# Reshaping an antibody interface with DnaJ

The starting design is an antibody Fv modelled against the molecular chaperone DnaJ, possibly just one domain of it, from an unclassified Pseudoxanthomonas.

Target: MRRLALVAMLGLGISAAAFAQDIAESPDSDIGYASPEAALEALRNKPGVTLKEQNDWVVLNDRETLTLWSITTAQHPAHPTAVKRAVLEKDGGVYLDMQVKCGASKAVCDEVVRQFQQLNDGIRKSMGQ

Starting design: VH: QVQLVQSGAEVKETGESLNISCKVSGNSLGSPYVSWVRQMPGNGLEWMGRINLYDSSTNYRPSFQGHVTISADKSTSTAYLQWRSLKASDTAMYYCARKELYFPLELITAIVLLIWGQGTMVTVSS VL: EIVMTQSPLTLPVTPGAPASISCRSSQSLLYRDGFSYLDWYLQKPGQSPQLLIYLASNRFSGVPDRFSGSGSGTDFTLKISRVEAEDVGVYYCMQSLEGLDFGQGTRLEIK

A model of the two together, with the target as the first chain:
């Protein structure tokens, strides 16, 4: 079920508005690290960060900064990629700031962004209820 | 980490007014909505309605509309459930509940879970 | 408003036997993120509801692995592989896709 849930989310539609808001644009790496590999090394050693591998992703939860990281393993088609999702509360709502550093082809990187935008859309939907 | 702390148990008589509270405390990463849930003795859980703590807008289940008032104080992050004139049928346990972000280790994403207050028992005698 | 229908409403079980509880929603709970927004709660006597399963099939932290959830869309099942005395209480399914709605509850009893 968990593997299938991830695959099912990969096949879902796209929200154009959420897509525009979630795209990273900084040349200094809006993820706050020079590379996905640098992020993984720093976060793996950071106290209070929990880590799990699932479906060729390393998922790290940094509770100190309310940030969820998804960083590819070498086996993932999108390798090397890091997805940073920081949770902000603003104006009575939950705001997800998503930054992506993706070193794969454009088509692969675009699909990664689309899939995480769908996940973010689900969080926003649920919080609005 | 968020907690919903409800006011204490109430023993009231028919016709009295009552205001019970639900304070959202701790580091808040949740929905602006606080829901109220009723559980009559020996019965199941019933969603009554919700309030947005930010703008005080409300939504009621139609069967509760006009029978209770849901309100909030944004400055204290507190939601209220209020009766102008209690009836014996208002005897019940009342919970508040709020959606919060949760970061499970078994998924690649954050998810949303409902966090419950401890409950407020209201007993109304004639 | 989504109508949530549980069956059975009362479930007497011999200790150590499996148990199964069904929940059906009047509308699909499957959202475009791939999750079905269906949670299972246990309310033990004298206690607040406690989360068991979230998003149809995920065990909440600390919940024993004898509890499992399955289903998608409109039909969901909670299973307990081996019922223990501490499992006594009322089980609720709850939808969280459009507001909140609860099933009627299933009272699990040791016979």
């Amino acid at each position: 079920m968990r593997r299938l849930a991830l695959v099912a989310m990969l096949g879902l539609g796209i929200s154009a508005a959420a897509f525009a808001q979630d795209i990273a644009e900084s040349p200094d790496s809006d993820i706050g690290y020079a590379s996905p590999e640098a992020a993984l090394e720093a976060l793996r050693n950071k106290p209070g960060v929990t880590l799990k591998e699932q479906n060729d992703w390393v998922v790290l939860n940094d509770r100190e900064t309310l940030t969820l990281w998804s960083i590819t393993t070498a086996q993932h088609p999108a390798h090397p990629t890091a997805v940073k999702r920081a949770v902000l509360e603003k104006d009575g709502g939950v705001y997800l700031d998503m930054q992506v550093k993706c070193g794969a082809s454009k088509a692969v990187c675009d699909e990664v962004v689309r899939q995480f935008q769908q996940l973010n859309d689900g969080i926003r939907k649920s919080m609005g209820q | 980490q968020v907690q919903l702390v409800q006011s204490g148990a109430e023993v009231k008589e028919t016709g009295e007014s009552l205001n019970i509270s639900c304070k959202v405390s701790g580091n808040s990463l949740g929905s602006p909505y606080v829901s109220w849930v009723r559980q009559m003795p020996g019965n199941g859980l019933e969603w009554m309605g919700r309030i947005n703590l930010y703008d005080s807008s409300t939504n009621y289940r139609p069967s509760f509309q006009g029978h209770v008032t849901i309100s909030a104080d944004k400055s204290t992050s507190t939601a209220y459930l209020q009766w102008r004139s209690l009836k014996a049928s208002d005897t019940a346990m009342y919970y508040c509940a709020r959606k919060e972000l949760y970061f499970p280790l078994e998924l690649i994403t954050a998810i949303v879970l409902l966090i419950w207050g401890q409950g407020t028992m209201v007993t109304v005698s004639s | 408003e989504i109508v949530m229908t549980q069956s059975p409403l009362t479930l007497p079980v011999t200790p150590g036997a499996p148990a199964s509880i069904s929940c059906r929603s009047s509308q699909s709970l499957l959202y475009r993120d791939g999750f079905s927004y269906l949670d299972w709660y246990l309310q033990k006597p004298g206690q607040s509801p406690q989360l068991l399963i979230y998003l149809a099939s995920n065990r909440f932290s600390g919940v024993p692995d004898r509890f499992s959830g399955s289903g998608s869309g409109t039909d969901f099942t909670l299973k307990i592989s081996r019922v223990e005395a501490e499992d006594v209480g009322v089980y609720y399914c709850m939808q969280s896709l459009e507001g909140l709605d609860f099933g009627q509850g299933t009272r699990l009893e040791i016979k």

Every structure and binding effect here is computed, not measured. H: and L: mark the antibody's heavy and light chains, each numbered sequentially, and unprefixed residues in the contacts belong to the target.

CDR-H3 lies across the target's strands at V59, N61, L68 and V87 and reaches its C-terminal helix at I123, S126 and M127. The light chain meets that helix around D121, G122 and K125. Each round is compared with the reference, the best design so far.

## The helix and neighboring strands

In the first round, our calculations indicate that L:N58D/L:L97S disfavors complex formation. L:L97 rests against K125, which serine only grazes, and position L:58 gives up a faint contact with R2. Lost nonpolar packing may contribute, though the mutations are not tested separately.

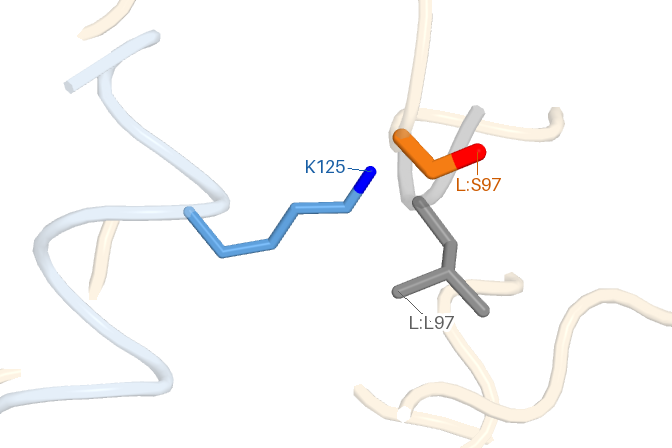
L:L97S beside K125, with the old side chain gray, the new one orange and target residues blue. In every panel, a dashed line is a polar contact in that particular model; some don't hold up in repeat predictions, and the text doesn't count them.

The binder is next changed by H:L105T, with no net effect predicted. Both side chains merely brush K52, suggesting that this CDR-H3 position contributes little in the current pose. The reference stays.

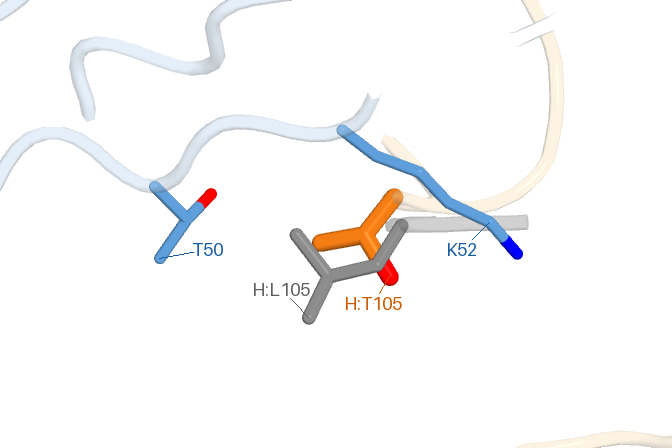
H:L105T near T50 and K52.

The H:A110P/H:V112G variant is one to drop, as it is predicted to bind worse. The pose shifts, and proline gains contact with I123 and S126. Glycine, however, loses the hold H:V112 has on I123, S126 and M127, a loss that probably outweighs the gain.

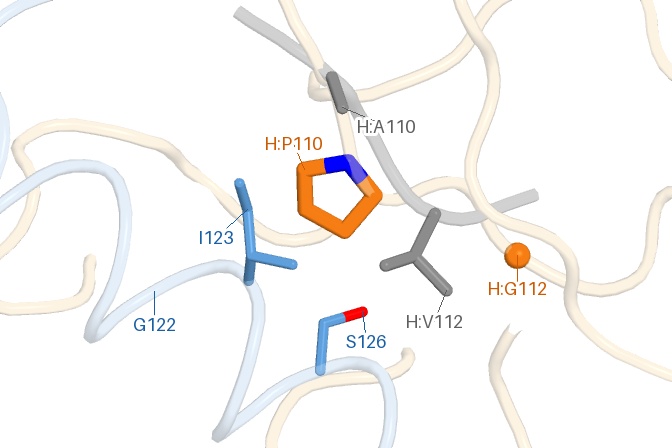
H:A110P/H:V112G near G122, I123 and S126, with the old binder laid onto the new pose.

For H:L29W/L:R32P, predicted binding deteriorates sharply. No reliable pose emerges, so only the reference offers clues: H:L29 touches L66, and L:R32 forms a salt bridge with D121. Tryptophan may crowd its site, or proline may distort CDR-L1.

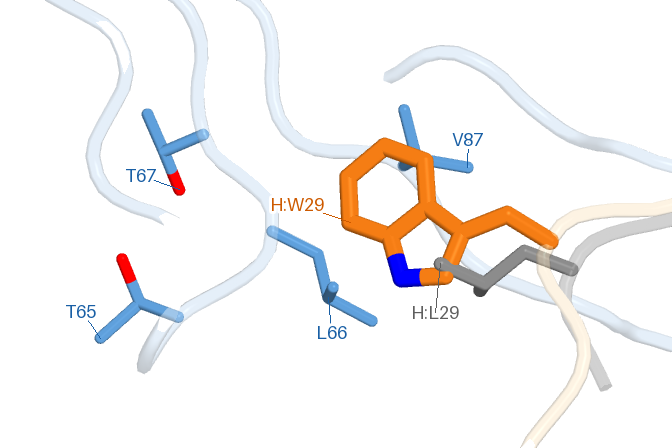
H:L29W near L66 and V87, with the variant laid onto the earlier pose.

Variant L:Y31R/L:R32T behaves as an improved binder in the model and becomes the reference. The salt bridge to D121 moves from L:32 to L:31, replacing the tyrosine's hydrogen bond, while L:T32 only skims Q118. Position L:31 may be the better place from which to pair with this acid. The heavy chain also adjusts, gaining contacts at V87, V94 and M127 and losing others at G128 and Q129.

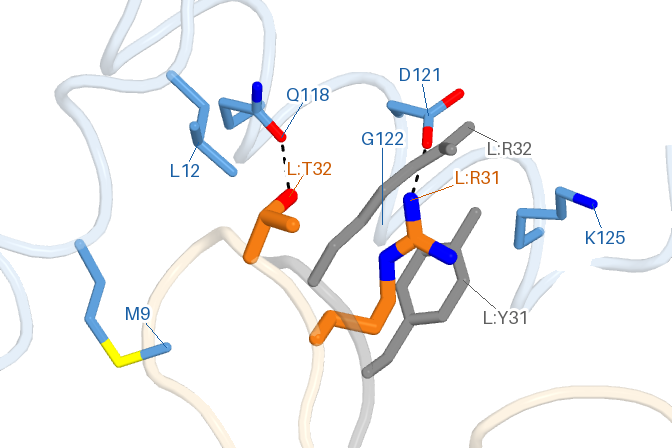
L:Y31R/L:R32T near Q118, D121, G122 and K125.

Our calculations indicate that L:R31N/L:G34L strongly disfavors complex formation. Asparagine trades the D121 salt bridge for a hydrogen bond to the G122 backbone, leucine makes only glancing contact with L12 and Q118, and the pose moves. The lost charge pair is a plausible cause, though replacing a flexible glycine could also strain the loop.

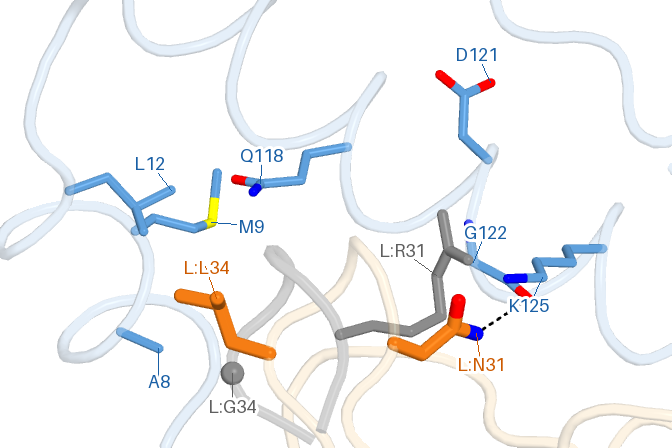
L:R31N/L:G34L near L12, Q118, D121 and G122.

## CDR-H3 and the target's tail

The binder is changed by H:K99Y/L:T32M, and a large impairment is predicted, with no dependable pose. In the reference, H:K99 hydrogen-bonds to the S126 backbone and lies against M127, whereas L:T32 is peripheral. Lysine suits the exposed carbonyls at a helix end, so its loss is the likelier culprit.

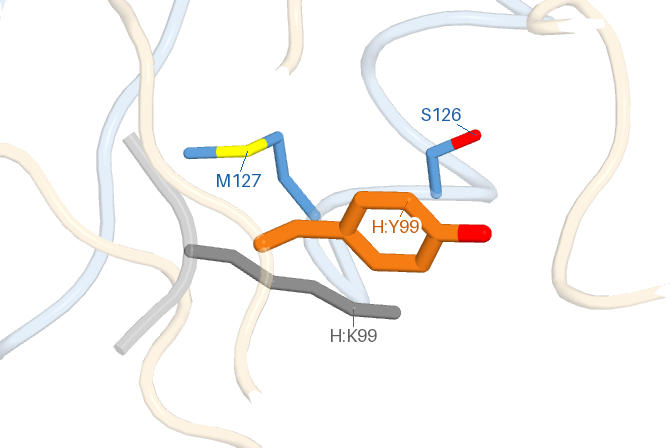
H:K99Y near S126 and M127.

The H:L101M/H:I108F variant is also set aside, with much weaker predicted binding. Methionine keeps M127 and exchanges V94 for V87, L96 and I123. H:I108 nestles among W57, V59, F116 and L119, with backbone hydrogen bonds to S70 and R85, but phenylalanine retains only V59 and R85. The rigid ring probably fits this hydrophobic site poorly.

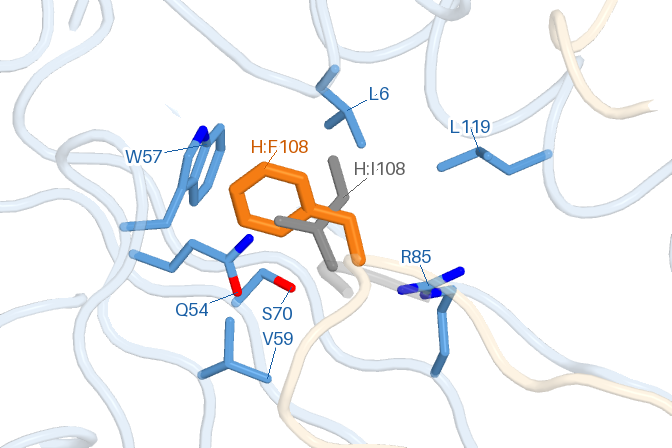
H:I108F among W57, V59, S70, R85 and L119.

For H:Y33K/H:L107T, binding probably improves, and the variant becomes the reference. Lysine hydrogen-bonds to the G128 backbone, which tyrosine scarcely reaches, and H:F103 gains contact with L96. Position H:107 stays at the margin near V59. The new hydrogen bond is an appealing explanation, but neither mutation is isolated.

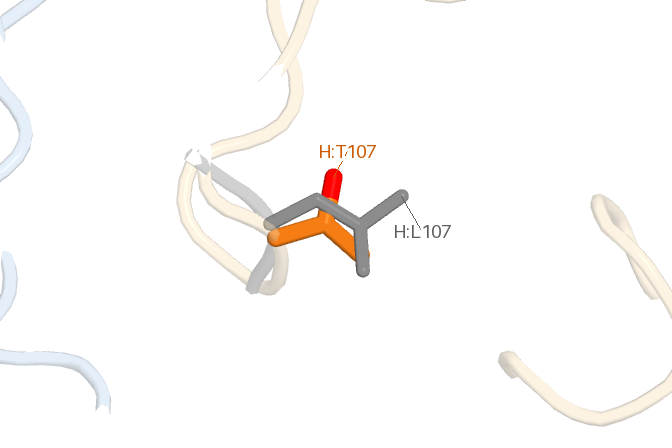
H:L107T, with no target residue close enough to be drawn.

Variant H:T107I behaves as a stronger binder in the calculations and takes over as the reference. Its own contacts do not explain this, since both residues just brush Q54 and V59. Isoleucine may act through loop shape: H:E106 gains a salt bridge with K52, H:L105 meets N61, and farther away H:P32 meets Q129.

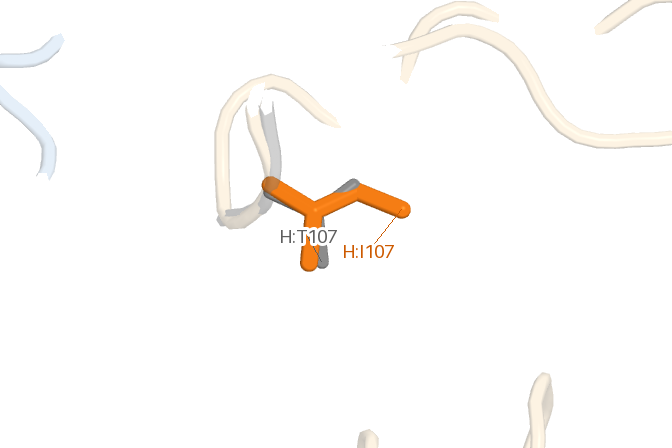
H:T107I, with the old binder laid onto the new pose and no target residue close enough to be drawn.

## The helix face and its surroundings

Our calculations indicate that H:E100D/H:V112S heavily disfavors complex formation, leaving no trustworthy pose. H:E100 hardly reaches M127, while H:V112 covers I123, S126 and M127. Putting a small polar group on that largely nonpolar patch is the more obvious liability.

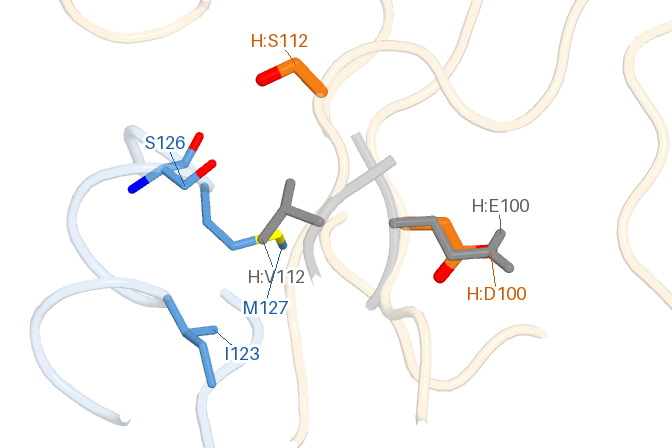
H:E100D/H:V112S near I123, S126 and M127, with the variant laid onto the earlier pose.

The binder is changed by H:K33Y/H:V112W, and the model predicts severe impairment without settling on a pose. Tyrosine removes the lysine that bonds to G128, but earlier designs accommodate it. Suspicion therefore falls mainly on tryptophan, which may be too bulky for valine's place against the helix.

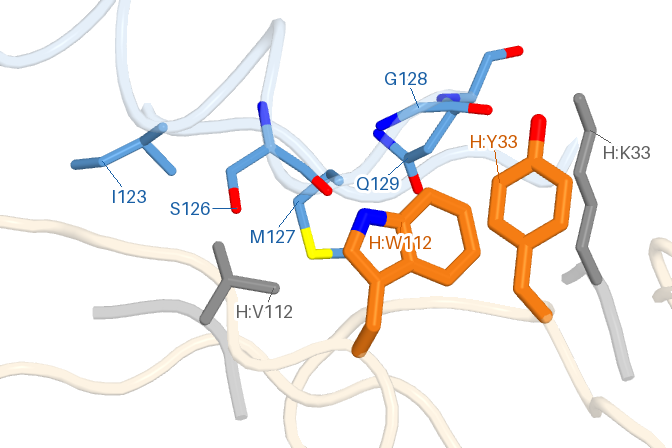
H:K33Y/H:V112W near I123, S126, M127 and G128, with the variant laid onto the earlier pose.

The L:Y37K variant is discarded, since it is expected to bind far worse and yields no convincing pose. L:Y37 lies against G122 and S126, where glycine leaves room for a ring to approach the helix. Lysine likely cannot replace that flat surface, and it adds positive charge near K125.

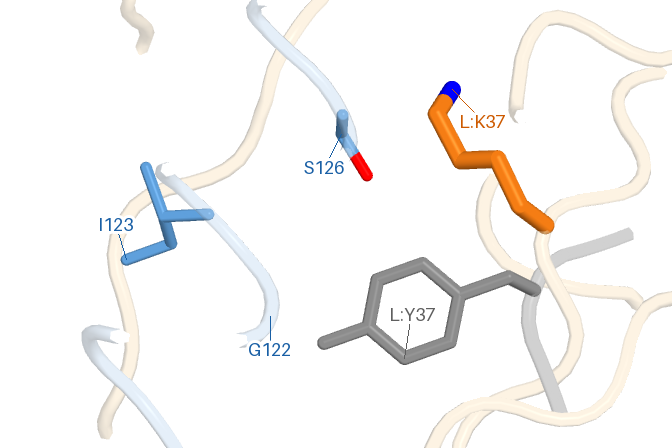
L:Y37K near G122, I123 and S126.

For H:Y54F, binding probably persists unchanged, and the reference stays. Either ring sits against the target loop at D91 and G92, so the hydroxyl appears dispensable.

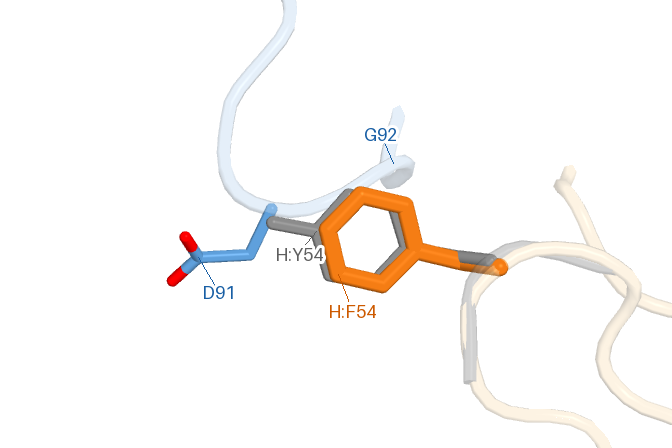
H:Y54F beside D91 and G92.

## The whole interface

The best design carries H:Y33K/H:L107I/L:Y31R/L:R32T. It has a confidently modelled interface and is predicted to bind far better than the start.

Final design: VH: QVQLVQSGAEVKETGESLNISCKVSGNSLGSPKVSWVRQMPGNGLEWMGRINLYDSSTNYRPSFQGHVTISADKSTSTAYLQWRSLKASDTAMYYCARKELYFPLEIITAIVLLIWGQGTMVTVSS VL: EIVMTQSPLTLPVTPGAPASISCRSSQSLLRTDGFSYLDWYLQKPGQSPQLLIYLASNRFSGVPDRFSGSGSGTDFTLKISRVEAEDVGVYYCMQSLEGLDFGQGTRLEIK

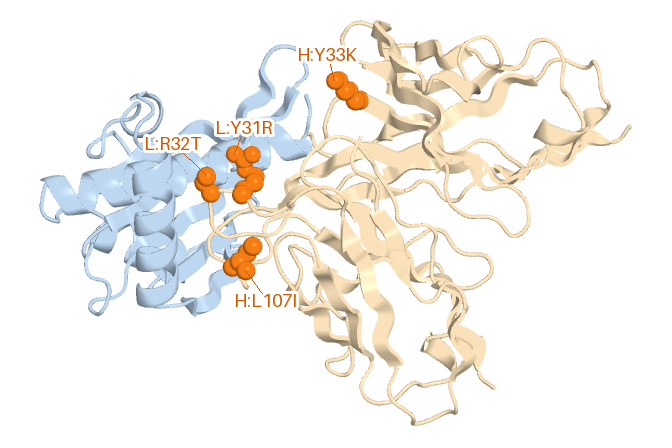
The final complex, with the target pale blue, the binder pale orange and side chains that differ from the start as orange spheres.

The predictions favor a hydrophobic CDR-H3 spanning the target's strands and helix. H:I108 fits among W57, F116 and L119, H:V112 covers I123, S126 and M127, and H:L101, H:F103 and H:L105 line the strands. Isoleucine is preferred to threonine at H:107, apparently indirectly.

Around this core, the models favor arginine at L:31 for D121, lysines at H:99 and H:33 for the backbone of S126 and G128, and glutamate at H:106 for K52. Tyrosine suits L:37, and either tyrosine or phenylalanine serves at H:54.

The predictions argue against lysine at L:37, an aromatic at H:99 or H:108, shrinking or greatly enlarging H:V112, and leaving D121 without a positive partner. All but the first warning rest on paired mutations, so they are less certain.